Designing an antibody Fv against a PPC domain-containing protein from Actinoplanes

The target is a PPC domain-containing protein from Actinoplanes; the chain used here may be only one domain of it. The binder is an antibody Fv, with a heavy chain variable domain (HC) and a light chain variable domain (LC). Residues are numbered sequentially along each chain shown, not by an antibody scheme. Every structure and every outcome in these notes is computed; no affinity has been measured.

Target sequence: MHLIKVGKGDEVLGTVGEAVAELGITAAAITLIGAVQTATVSVMKKDDAQTDYLRTYDQPLELSGTGEVTDGKVHLHVTLYGEDFVTGGHLHAATVQDFFVHAYVNPLIIP

Starting design: VH: QVQLVQSGAEVKKPGSSVKVSCKASGGSIYNYAVIWVRQAPGQGLEWMGRIFIAIGNANYAQKFQGRVTITADKSTTTAYMELSSLRSEDTAVYYCARESSHYDGYYLEDWGQGTLVTVSS VL: DIQMTQSPSTLSASVGDRVTITCRASQSIFSYLAWYQQKPGKAPKLLIYKASTLESGVPSRFSGSGSGTEFTLTISSLQPDDFATYYCQQGLKYYLTFGQGTKLEIK

Predicted starting complex, target first:
């Protein structure tokens, strides 16, 4: 298991993706915990699963998430907790301002 | 349908700076990354950096570290690329493009028309 | 950085010919490869992404194949409109890198 630390000023998806590539990890499970100041997530449109609906939040948010590495590409789904709402989806970008995001990467053993 | 429109061609002196704009029409790029790529005359394509307009986070190629600044105006959904300390080698067409960052990898679907920047000695 | 190397640098062919352009990555990029066409004075145009998927509106005479480190772009029956420079691009990492280009000359 590898721990990837995303610190102040860093973008979550890009940082995790770079670290995964440097470690040579091509298949893995990922769990995340932390806090972000900005996040862009997408969900499917309620009446069309083939169309993404993107939203961006700019406020302090608690973050938890799961993801995977498939063919070396990182894919993350997150839940974001705001003061009076909860949201989430497929993560496109998120930045750390205060605190951190930690990604725990567990490479898969494929027979 | 997204269309990217860039600011017009510029002629600059060595040591000066240039700021190129990139604005969407016909759709929104607010929640997407905008990429900057340049092409010197007769040469290939060179990635300079990207910005997520909605969040303002930018990443830069090491080659341009300290000389390039990529910014965005959220209210007008406009990205900017500023290159400082210009040299004759910076003569190029500068392109913006929308990044399609999906499970299928990073690629550039919508391109601006390009902005010729000429640095005359 | 992931280096992308194209061959040939220049390719001459006649209308109706089948042409093949190759692209090699310095490390595995799986299938995260895109191909672009660029005509003089114009912005590049996306032809193919994910190694083999045609972008909407691209003629079916264009096809892509490959995975890992070796990729090909094929034009099955060359048309006069296909005179252009072609670029491959790795899309595994967000800091993109391009091949040096292949200039396709008709005749």
């Amino acid at each position: 298991m590898h721990l990837i630390k995303v610190g102040k000023g860093d973008e979550v998806l890009g940082t995790v993706g770079e670290a995964v590539a440097e470690l040579g990890i091509t298949a893995a499970a990922i769990t995340l915990i932390g806090a972000v100041q900005t996040a862009t997530v997408s969900v499917m449109k309620k009446d069309d699963a083939q169309t993404d609906y993107l939203r961006t939040y700019d406020q302090p948010l608690e973050l938890s998430g799961t993801g995977e590495v498939t063919d070396g590409k990182v894919h993350l789904h997150v839940t974001l907790y705001g003061e009076d709402f909860v949201t989430g989806g497929h993560l496109h970008a998120a930045t750390v301002q205060d605190f951190f995001v930690h990604a725990y990467v567990n490479p898969l053993i494929i027979p | 349908q997204v269309q990217l429109v860039q600011s017009g061609a510029e002629v600059k002196k060595p040591g000066s700076s240039v700021k190129v704009s990139c604005k969407a029409s016909g759709g929104s790029i607010y929640n997407y990354a905008v990429i900057w790529v340049r092409q010197a005359p007769g040469q290939g394509l060179e990635w300079m950096g990207r910005i997520f307009i909605a969040i303002g986070n930018a990443n830069y190629a090491q080659k341009f570290q300290g000389r390039v600044t990529i910014t965005a105006d959220k209210s007008t959904t406009t990205a900017y690329m500023e290159l400082s300390s210009l040299r004759s080698e910076d003569t190029a067409v500068y392109y913006c493009a929308r990044e399609s960052s999906h499970y299928d990898g990073y690629y550039l679907e919508d391109w601006g028309q390009g902005t010729l920047v000429t640095v005359s000695s | 950085d992931i280096q992308m190397t194209q061959s040939p640098s220049t390719l001459s062919a006649s209308v109706g010919d089948r042409v093949t352009i190759t692209c090699r990555a310095s490390q595995s990029i799986f299938s995260y490869l895109a191909w672009y066409q660029q005509k003089p004075g114009k912005a590049p145009k996306l032809l193919i992404y994910k190694a083999s998927t045609l972008e909407s509106g691209v003629p079916s005479r264009f096809s892509g194949s490959g995975s890992g480190t070796e990729f090909t772009l094929t034009i099955s029956s060359l048309q006069p409109d296909d005179f252009a420079t072609y670029y491959c691009q790795q899309g595994l990492k967000y800091y993109l890198t391009f091949g040096q280009g292949t200039k396709l000359e008709i005749k």

The site on the target combines three kinds of surface. One helix offers Leu13, Gly14, Glu18 and Ala21. A set of strands offers small and polar residues such as Thr38, Thr56, Ala93 and Thr95, along with Leu54 and the more polar Lys73 and His75. Loops add Glu11, Thr26, Asp71 and Gly72.

In the starting model, HC CDR1 and CDR2 lie over the strands. HC Asn31 contacts target Leu54 and hydrogen-bonds to target Thr56, while HC Ile55 sits against target Thr38. HC Tyr103, in CDR3, rests on target His75. On the light chain, CDR1 covers the Thr26 and Asp71 loops, and CDR3 faces the helix. Each trial below makes one or more swaps in the working design, which changes only when a variant is predicted to do better.

Trial 1 is the variant HC Y32M/HC A54Q/LC Y32Q/LC Y94R on the binder; its predicted affinity is greatly decreased relative to the working design, which stays as it was. Before the swaps, HC Tyr32 touches target Leu54, HC Ala54 touches target Thr56, LC Tyr32 hydrogen-bonds to the backbone of target Thr70, and LC Tyr94 contacts target Gly14 and Glu18. Afterward the model finds no placement it can trust, so there are no new contacts to compare. Four swaps came together, and none can be blamed alone.

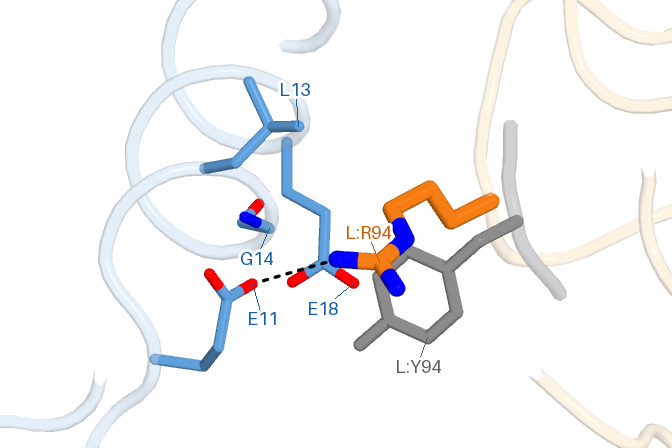
Close-up of LC Y94R, with the old side chain in gray, the new one in orange and target residues Glu11, Leu13, Gly14 and Glu18 in blue. Only one of the repeated predictions is pictured each time, with dashes for its possible hydrogen bonds; some don't hold up in repeat predictions, and the text doesn't count them.

In trial 2, given HC N31D, the model would expect binding that is far weaker, and the swap is dropped. This CDR1 residue contacts target Leu54 and hydrogen-bonds to target Thr56. Asp is close to Asn in size but carries a negative charge, so the charge is the likely problem. The variant's pose is too uncertain to show which contact fails.

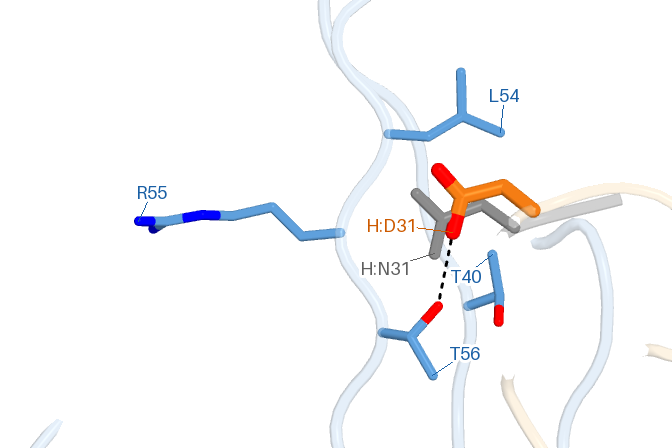
Close-up of HC N31D with target residues Thr40, Leu54, Arg55 and Thr56.

In trial 3, if HC I55Y/HC N57H/HC H102R/LC Y94S is introduced into the binder, binding to the target is predicted to weaken greatly, so the working design stands. HC Ile55 had rested on target Thr38, HC Asn57 on target Glu11 and Thr95, and LC Tyr94 on the helix at Gly14 and Glu18; HC His102 made only marginal contact. The model cannot place the variant reliably, and the four effects cannot be separated.

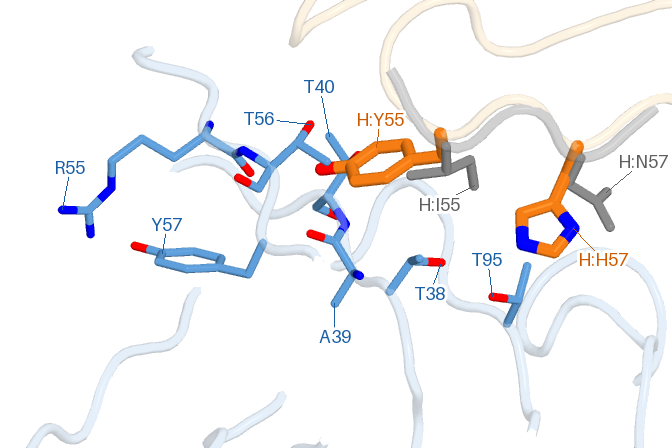
Close-up of HC I55Y and HC N57H, laid onto the earlier design's pose, with target residues Thr38, Ala39, Thr40, Arg55, Thr56, Tyr57 and Thr95.

In trial 4, the LC Y94R variant's binding to the target is predicted to outperform the working design, and it is carried forward. The swap sits in CDR3, facing the helix. Tyr94 had contacted target Gly14 and hydrogen-bonded to target Glu18; Arg94 instead forms a salt bridge with target Glu11. A positive side chain plausibly suits this acidic patch. The gain is not free, since HC Lys74 loses its salt bridge with target Asp58. Because this swap does well alone, the trouble in trial 1 probably lies with its companions.

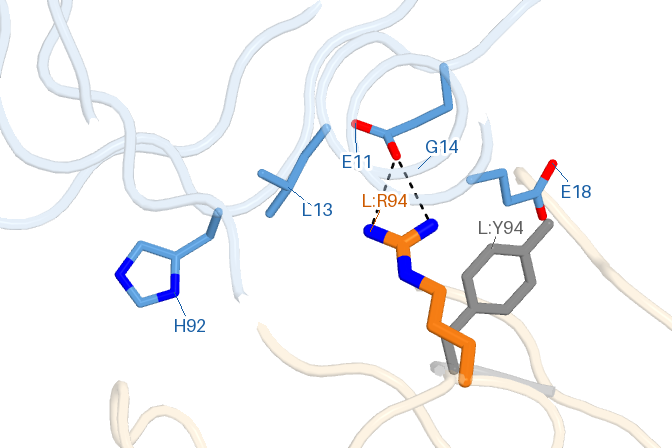
Close-up of LC Y94R with target residues Glu11, Leu13, Gly14, Glu18 and His92.

In trial 5, modelling suggests that, upon HC I55Y/HC S101R/LC Y32T, the binder loses much of its affinity for the target. The working design is kept. HC Ile55 now lies among target Thr38, Ala39, Ala93 and Thr95, a pocket of small side chains where a bulkier Tyr may fit poorly. HC Ser101 had only slight contact, while LC Tyr32 had bonded to the Thr70 backbone and covered Asp71 and Lys73. No dependable pose emerges, and the swaps remain entangled.

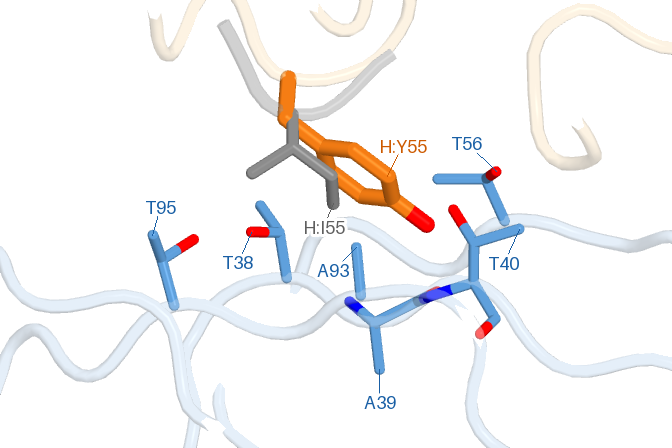
Close-up of HC I55Y, laid onto the earlier design's pose, with target residues Thr38, Ala39, Thr40, Thr56, Ala93 and Thr95.

Trial 6 is the variant LC F30S/LC G91E/LC L92Q on the binder; its predicted affinity is greatly decreased relative to the working design, which is retained. LC Phe30, in CDR1, covers target Thr26 and Asp71. Gly91 has no steady contact, and Leu92 only brushes Asp71 and Gly72. Replacing Phe with small, polar Ser removes the largest of these surfaces, which may matter most, but the trial does not isolate it. The variant's own pose is unreliable.

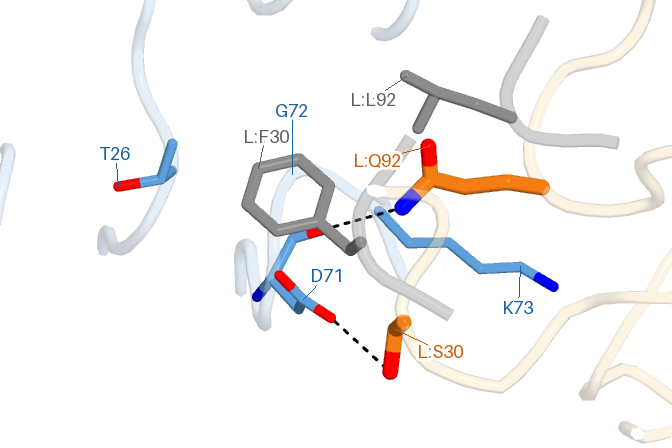
Close-up of LC L92Q and LC F30S with target residues Thr26, Asp71, Gly72 and Lys73.

In trial 7, given HC N31V, the model would expect binding that is far weaker, and the swap is not kept. In the working design, HC Asn31 contacts target Thr40 and Leu54 and hydrogen-bonds to target Thr56. Val could still offer a greasy surface, but its side chain cannot hydrogen-bond, which is a likely reason for the loss. The predicted pose is not firm enough to confirm it.

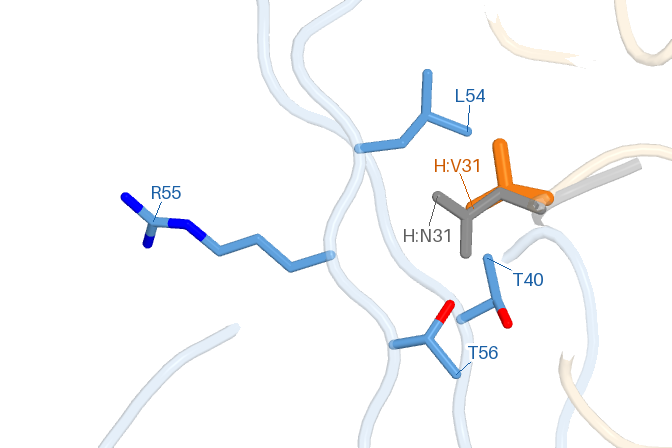
Close-up of HC N31V with target residues Thr40, Leu54, Arg55 and Thr56.

In trial 8, if LC F30V is introduced into the binder, binding to the target is predicted to weaken greatly; the working design is unchanged. Phe30 lies over target Thr26 and Asp71. Val is also hydrophobic, but it is smaller and has no aromatic ring, so it probably covers less of this loop surface. Here the swap stands alone, so the predicted loss belongs to this position, even though the model offers no settled pose.

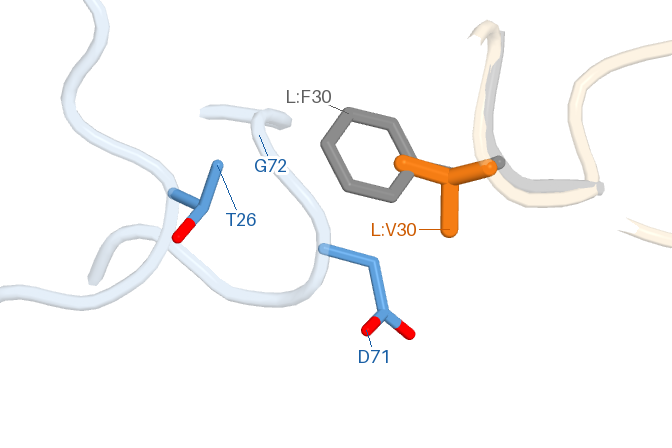
Close-up of LC F30V with target residues Thr26, Asp71 and Gly72.

In trial 9, the HC N57F variant's binding to the target is predicted to outperform the working design, and Phe57 is carried forward. Asn57, in CDR2, touches only target Glu11. Phe57 reaches target Asp10, Glu11 and Thr95, and nearby LC Leu92 now contacts target Gly72. The larger aromatic side chain likely helps by covering more of the surface where the loop meets the strand.

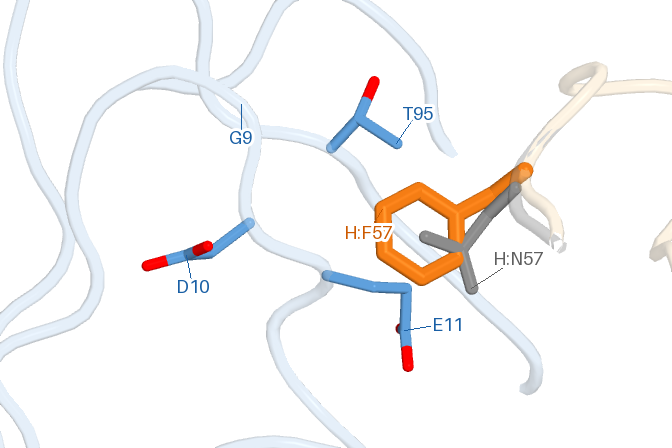
Close-up of HC N57F with target residues Gly9, Asp10, Glu11 and Thr95.

In trial 10, modelling suggests that, upon HC S100F/HC S101D/LC K93R, the binder gains affinity for the target. All three swaps are carried forward. HC Ser101 had no steady contact; Asp101 forms a salt bridge with target Lys73 and a hydrogen bond to target His92. LC Lys93 had only grazed target Ala21, whereas Arg93 contacts it and pairs with target Glu18. HC Phe100 finds no steady partner. Opposite charges at Lys73 and Glu18 offer a sensible explanation, but the swaps share the credit.

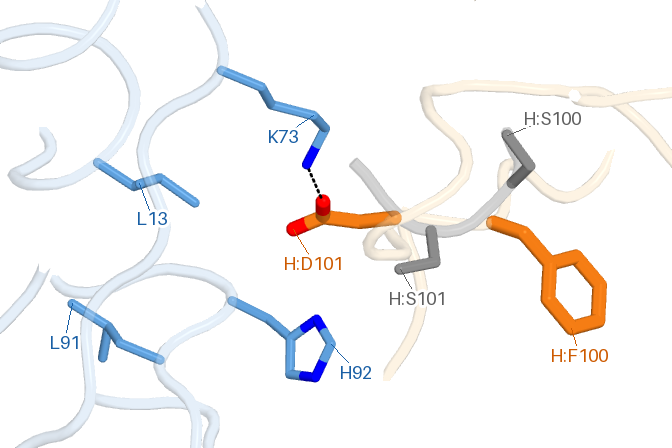
Close-up of HC S101D and HC S100F with target residues Leu13, Lys73, Leu91 and His92.

Trial 11 is the variant HC N31D on the binder; its predicted affinity is decreased relative to the working design, which stays. This is the swap from trial 2 in a new background, and the loss is now plain rather than large. Asn31 had bonded to the backbone of target Leu54 as well as to Thr56. Asp31 keeps the Thr56 bond and the contact with Leu54 but loses the backbone bond. The added negative charge again seems a poor substitute for a neutral amide.

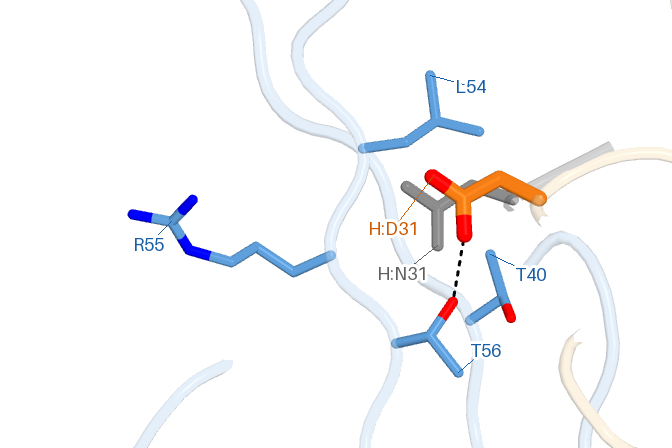
Close-up of HC N31D with target residues Thr40, Leu54, Arg55 and Thr56.

In trial 12, given LC Y32Q, the model would expect binding that is about the same, and the working design keeps its Tyr. Tyr32 bonds to the backbone of target Thr70 and covers Asp71 and Lys73. Gln32 gives up that surface but bonds to the backbone of target Asp71. One polar contact may stand in for the other. LC Arg94 also loses its salt bridge with target Glu11, while HC Tyr103 gains a hydrogen bond to target Glu68.

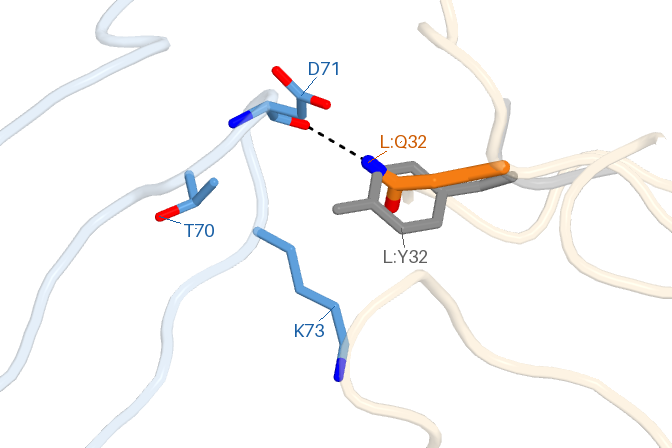
Close-up of LC Y32Q with target residues Thr70, Asp71 and Lys73.

In trial 13, if HC N31S/HC I55Y/HC F57Y/LC L92M is introduced into the binder, binding to the target is predicted to weaken greatly, and none of the swaps is kept. The four original residues hold Leu54 and Thr56, Thr38 and Ala93, Glu11 and Thr95, and Gly72 on the target, in that order. The variant has no trustworthy pose. Ser is shorter than Asn and Tyr is bulkier than Ile, but the trial cannot say which change costs most.

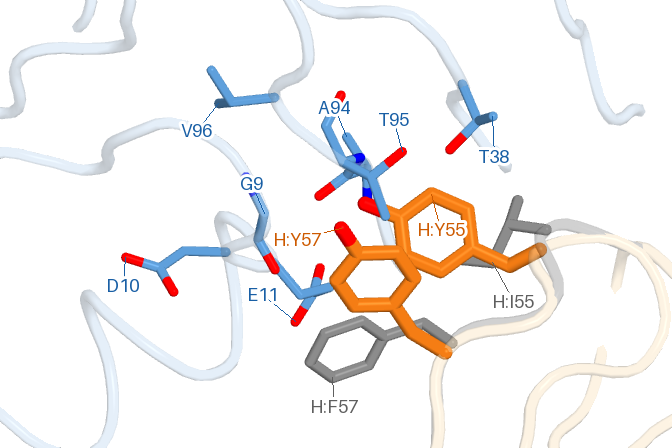
Close-up of HC I55Y and HC F57Y, laid onto the earlier design's pose, with target residues Gly9, Asp10, Glu11, Thr38, Ala94, Thr95 and Val96.

In trial 14, the HC N31D/HC Y103P/LC R94Y variant's binding to the target is predicted to underperform the working design, which is retained. Asp31 again loses the bond to the Leu54 backbone. HC Tyr103 had contacted target His75 and His90 and hydrogen-bonded to His77; Pro103 only grazes Lys73. LC Tyr94 exchanges the Glu11 salt bridge for contact with Gly14 and Glu18. Losing the aromatic ring at HC 103 may contribute, alongside the Asp31 penalty seen in isolation.

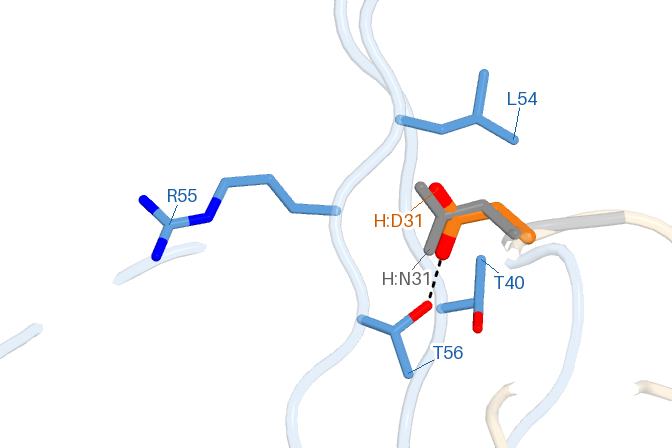
Close-up of HC N31D with target residues Thr40, Leu54, Arg55 and Thr56.

In trial 15, modelling suggests that, upon LC F30Y/LC Y32N/LC R94V, the binder loses much of its affinity for the target. The working design stays. Tyr30 keeps Thr26 and Asp71 and adds Gly72. Asn32, however, only skims Asp71 and Lys73, and uncharged Val94 gives up the Glu11 salt bridge, leaving slight contact with Glu18. The weaker contacts at 32 and 94 fit the predicted loss, without showing how it divides between them.

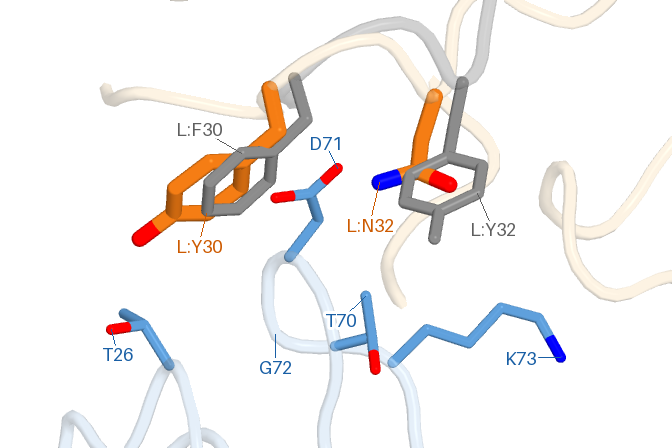
Close-up of LC F30Y and LC Y32N with target residues Thr26, Thr70, Asp71, Gly72 and Lys73.

Trial 16 is the variant HC D101G/HC Y103G/LC Y32Q on the binder; its predicted affinity is decreased relative to the working design, which is kept. Gly101 loses both the Lys73 salt bridge and the His92 bond. Gly103 has no side chain to lay on His75 and His90, though its backbone bonds to His75. Since LC Y32Q alone changed little, the two glycines are the likelier cause, as a pair.

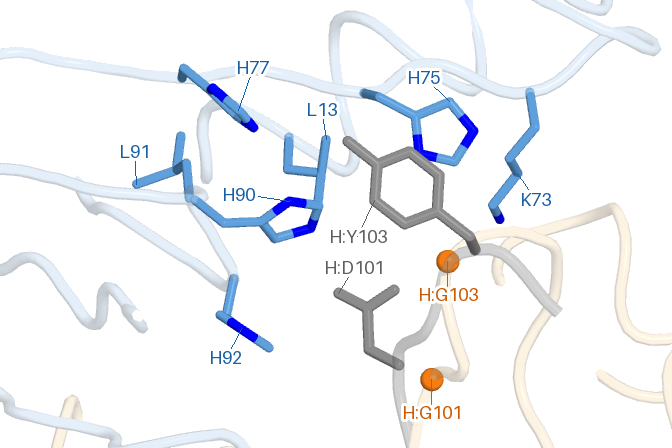
Close-up of HC Y103G and HC D101G with target residues Leu13, Lys73, His75, His77, His90, Leu91 and His92.

In trial 17, given HC H102S/HC Y103F/LC F30Y/LC L92V, the model would expect binding that is diminished, and the working design stands. Ser102 keeps the backbone bond to target Lys73, and Tyr30 keeps its predecessor's contacts. Phe103 still covers His75 and His90 but, without a hydroxyl, loses the bond to His77. Val92 makes only marginal contact. These are modest changes, and they explain the result only in part.

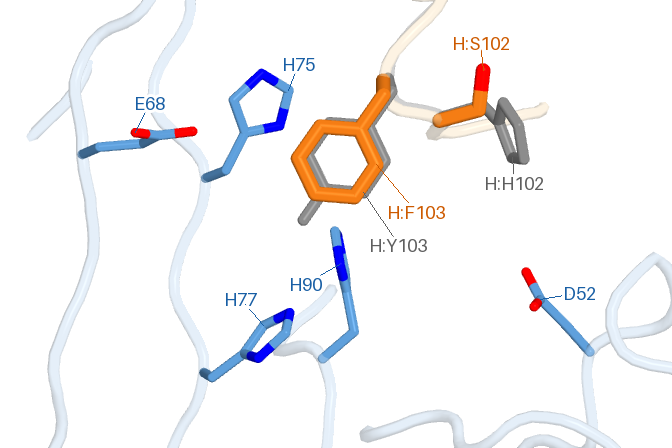
Close-up of HC Y103F and HC H102S with target residues Asp52, Glu68, His75, His77 and His90.

In trial 18, if HC A54G/LC G91A/LC R94Y/LC Y95K is introduced into the binder, binding to the target is predicted to improve, and all four swaps are carried forward. LC Tyr94 returns to contact and hydrogen-bond with target Glu18, giving up Arg94's salt bridge with Glu11. Lys95 forms a new salt bridge with Glu18, an attraction that may offset that loss. HC Gly54 touches Thr56 less than Ala54 did, but HC Tyr30 now covers it, and HC Phe100 reaches Leu54. LC Ala91 makes no steady contact. The credit is shared.

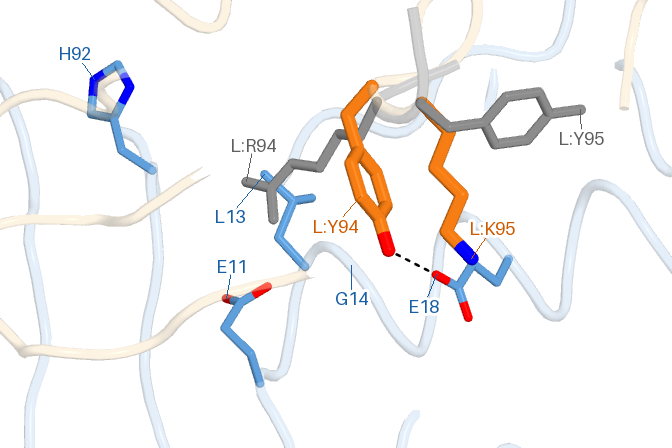
Close-up of LC R94Y and LC Y95K with target residues Glu11, Leu13, Gly14, Glu18 and His92.

The variant from trial 18 is the best design overall, and it is predicted to bind far better than the starting one. Whether it binds in reality is unknown.

Final design: VH: QVQLVQSGAEVKKPGSSVKVSCKASGGSIYNYAVIWVRQAPGQGLEWMGRIFIGIGFANYAQKFQGRVTITADKSTTTAYMELSSLRSEDTAVYYCAREFDHYDGYYLEDWGQGTLVTVSS VL: DIQMTQSPSTLSASVGDRVTITCRASQSIFSYLAWYQQKPGKAPKLLIYKASTLESGVPSRFSGSGSGTEFTLTISSLQPDDFATYYCQQALRYKLTFGQGTKLEIK

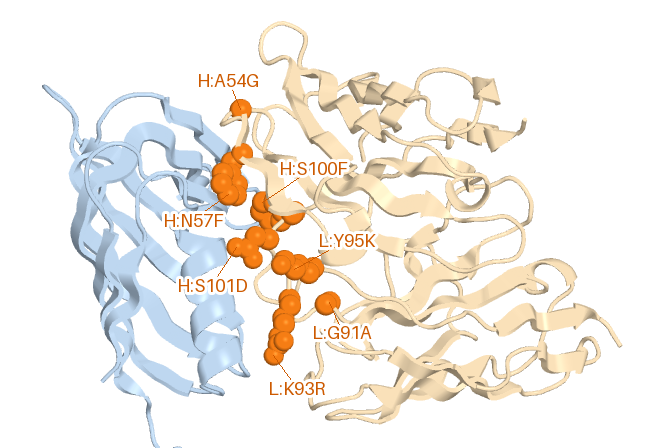
The whole final complex, with the target in pale blue, the binder in pale orange and the side chains that differ from the start as orange spheres.

What do the predictions favor for this target? Over the strands, keep HC Asn31. Asp and Val each lose on their own, and Ser loses in company, so a neutral side chain able to hydrogen-bond near Leu54 and Thr56 looks best. Keep HC Ile55 against Thr38 and Ala93; Tyr there appears only in losing combinations. At HC 57, Phe is favored for its broad contact with Asp10, Glu11 and Thr95.

In HC CDR3, an acidic residue at 101 suits Lys73, and Tyr103 suits the histidines. Both lessons rest on combined swaps, so hold them less firmly. On the light chain, Phe30 should stay: Val fails alone, and Tyr has not been tested alone. LC 32 is more forgiving, since Gln roughly matches Tyr.

Near the helix, offer positive charge to the acidic residues. LC 94 depends on its neighbors: Arg helps in the starting background, yet Tyr returns in the best design beside Lys95, which pairs with Glu18. Above all, avoid adding negative charge at HC 31, trimming the aromatic side chain at LC 30, or removing hydrogen-bonding ability where the strands call for it.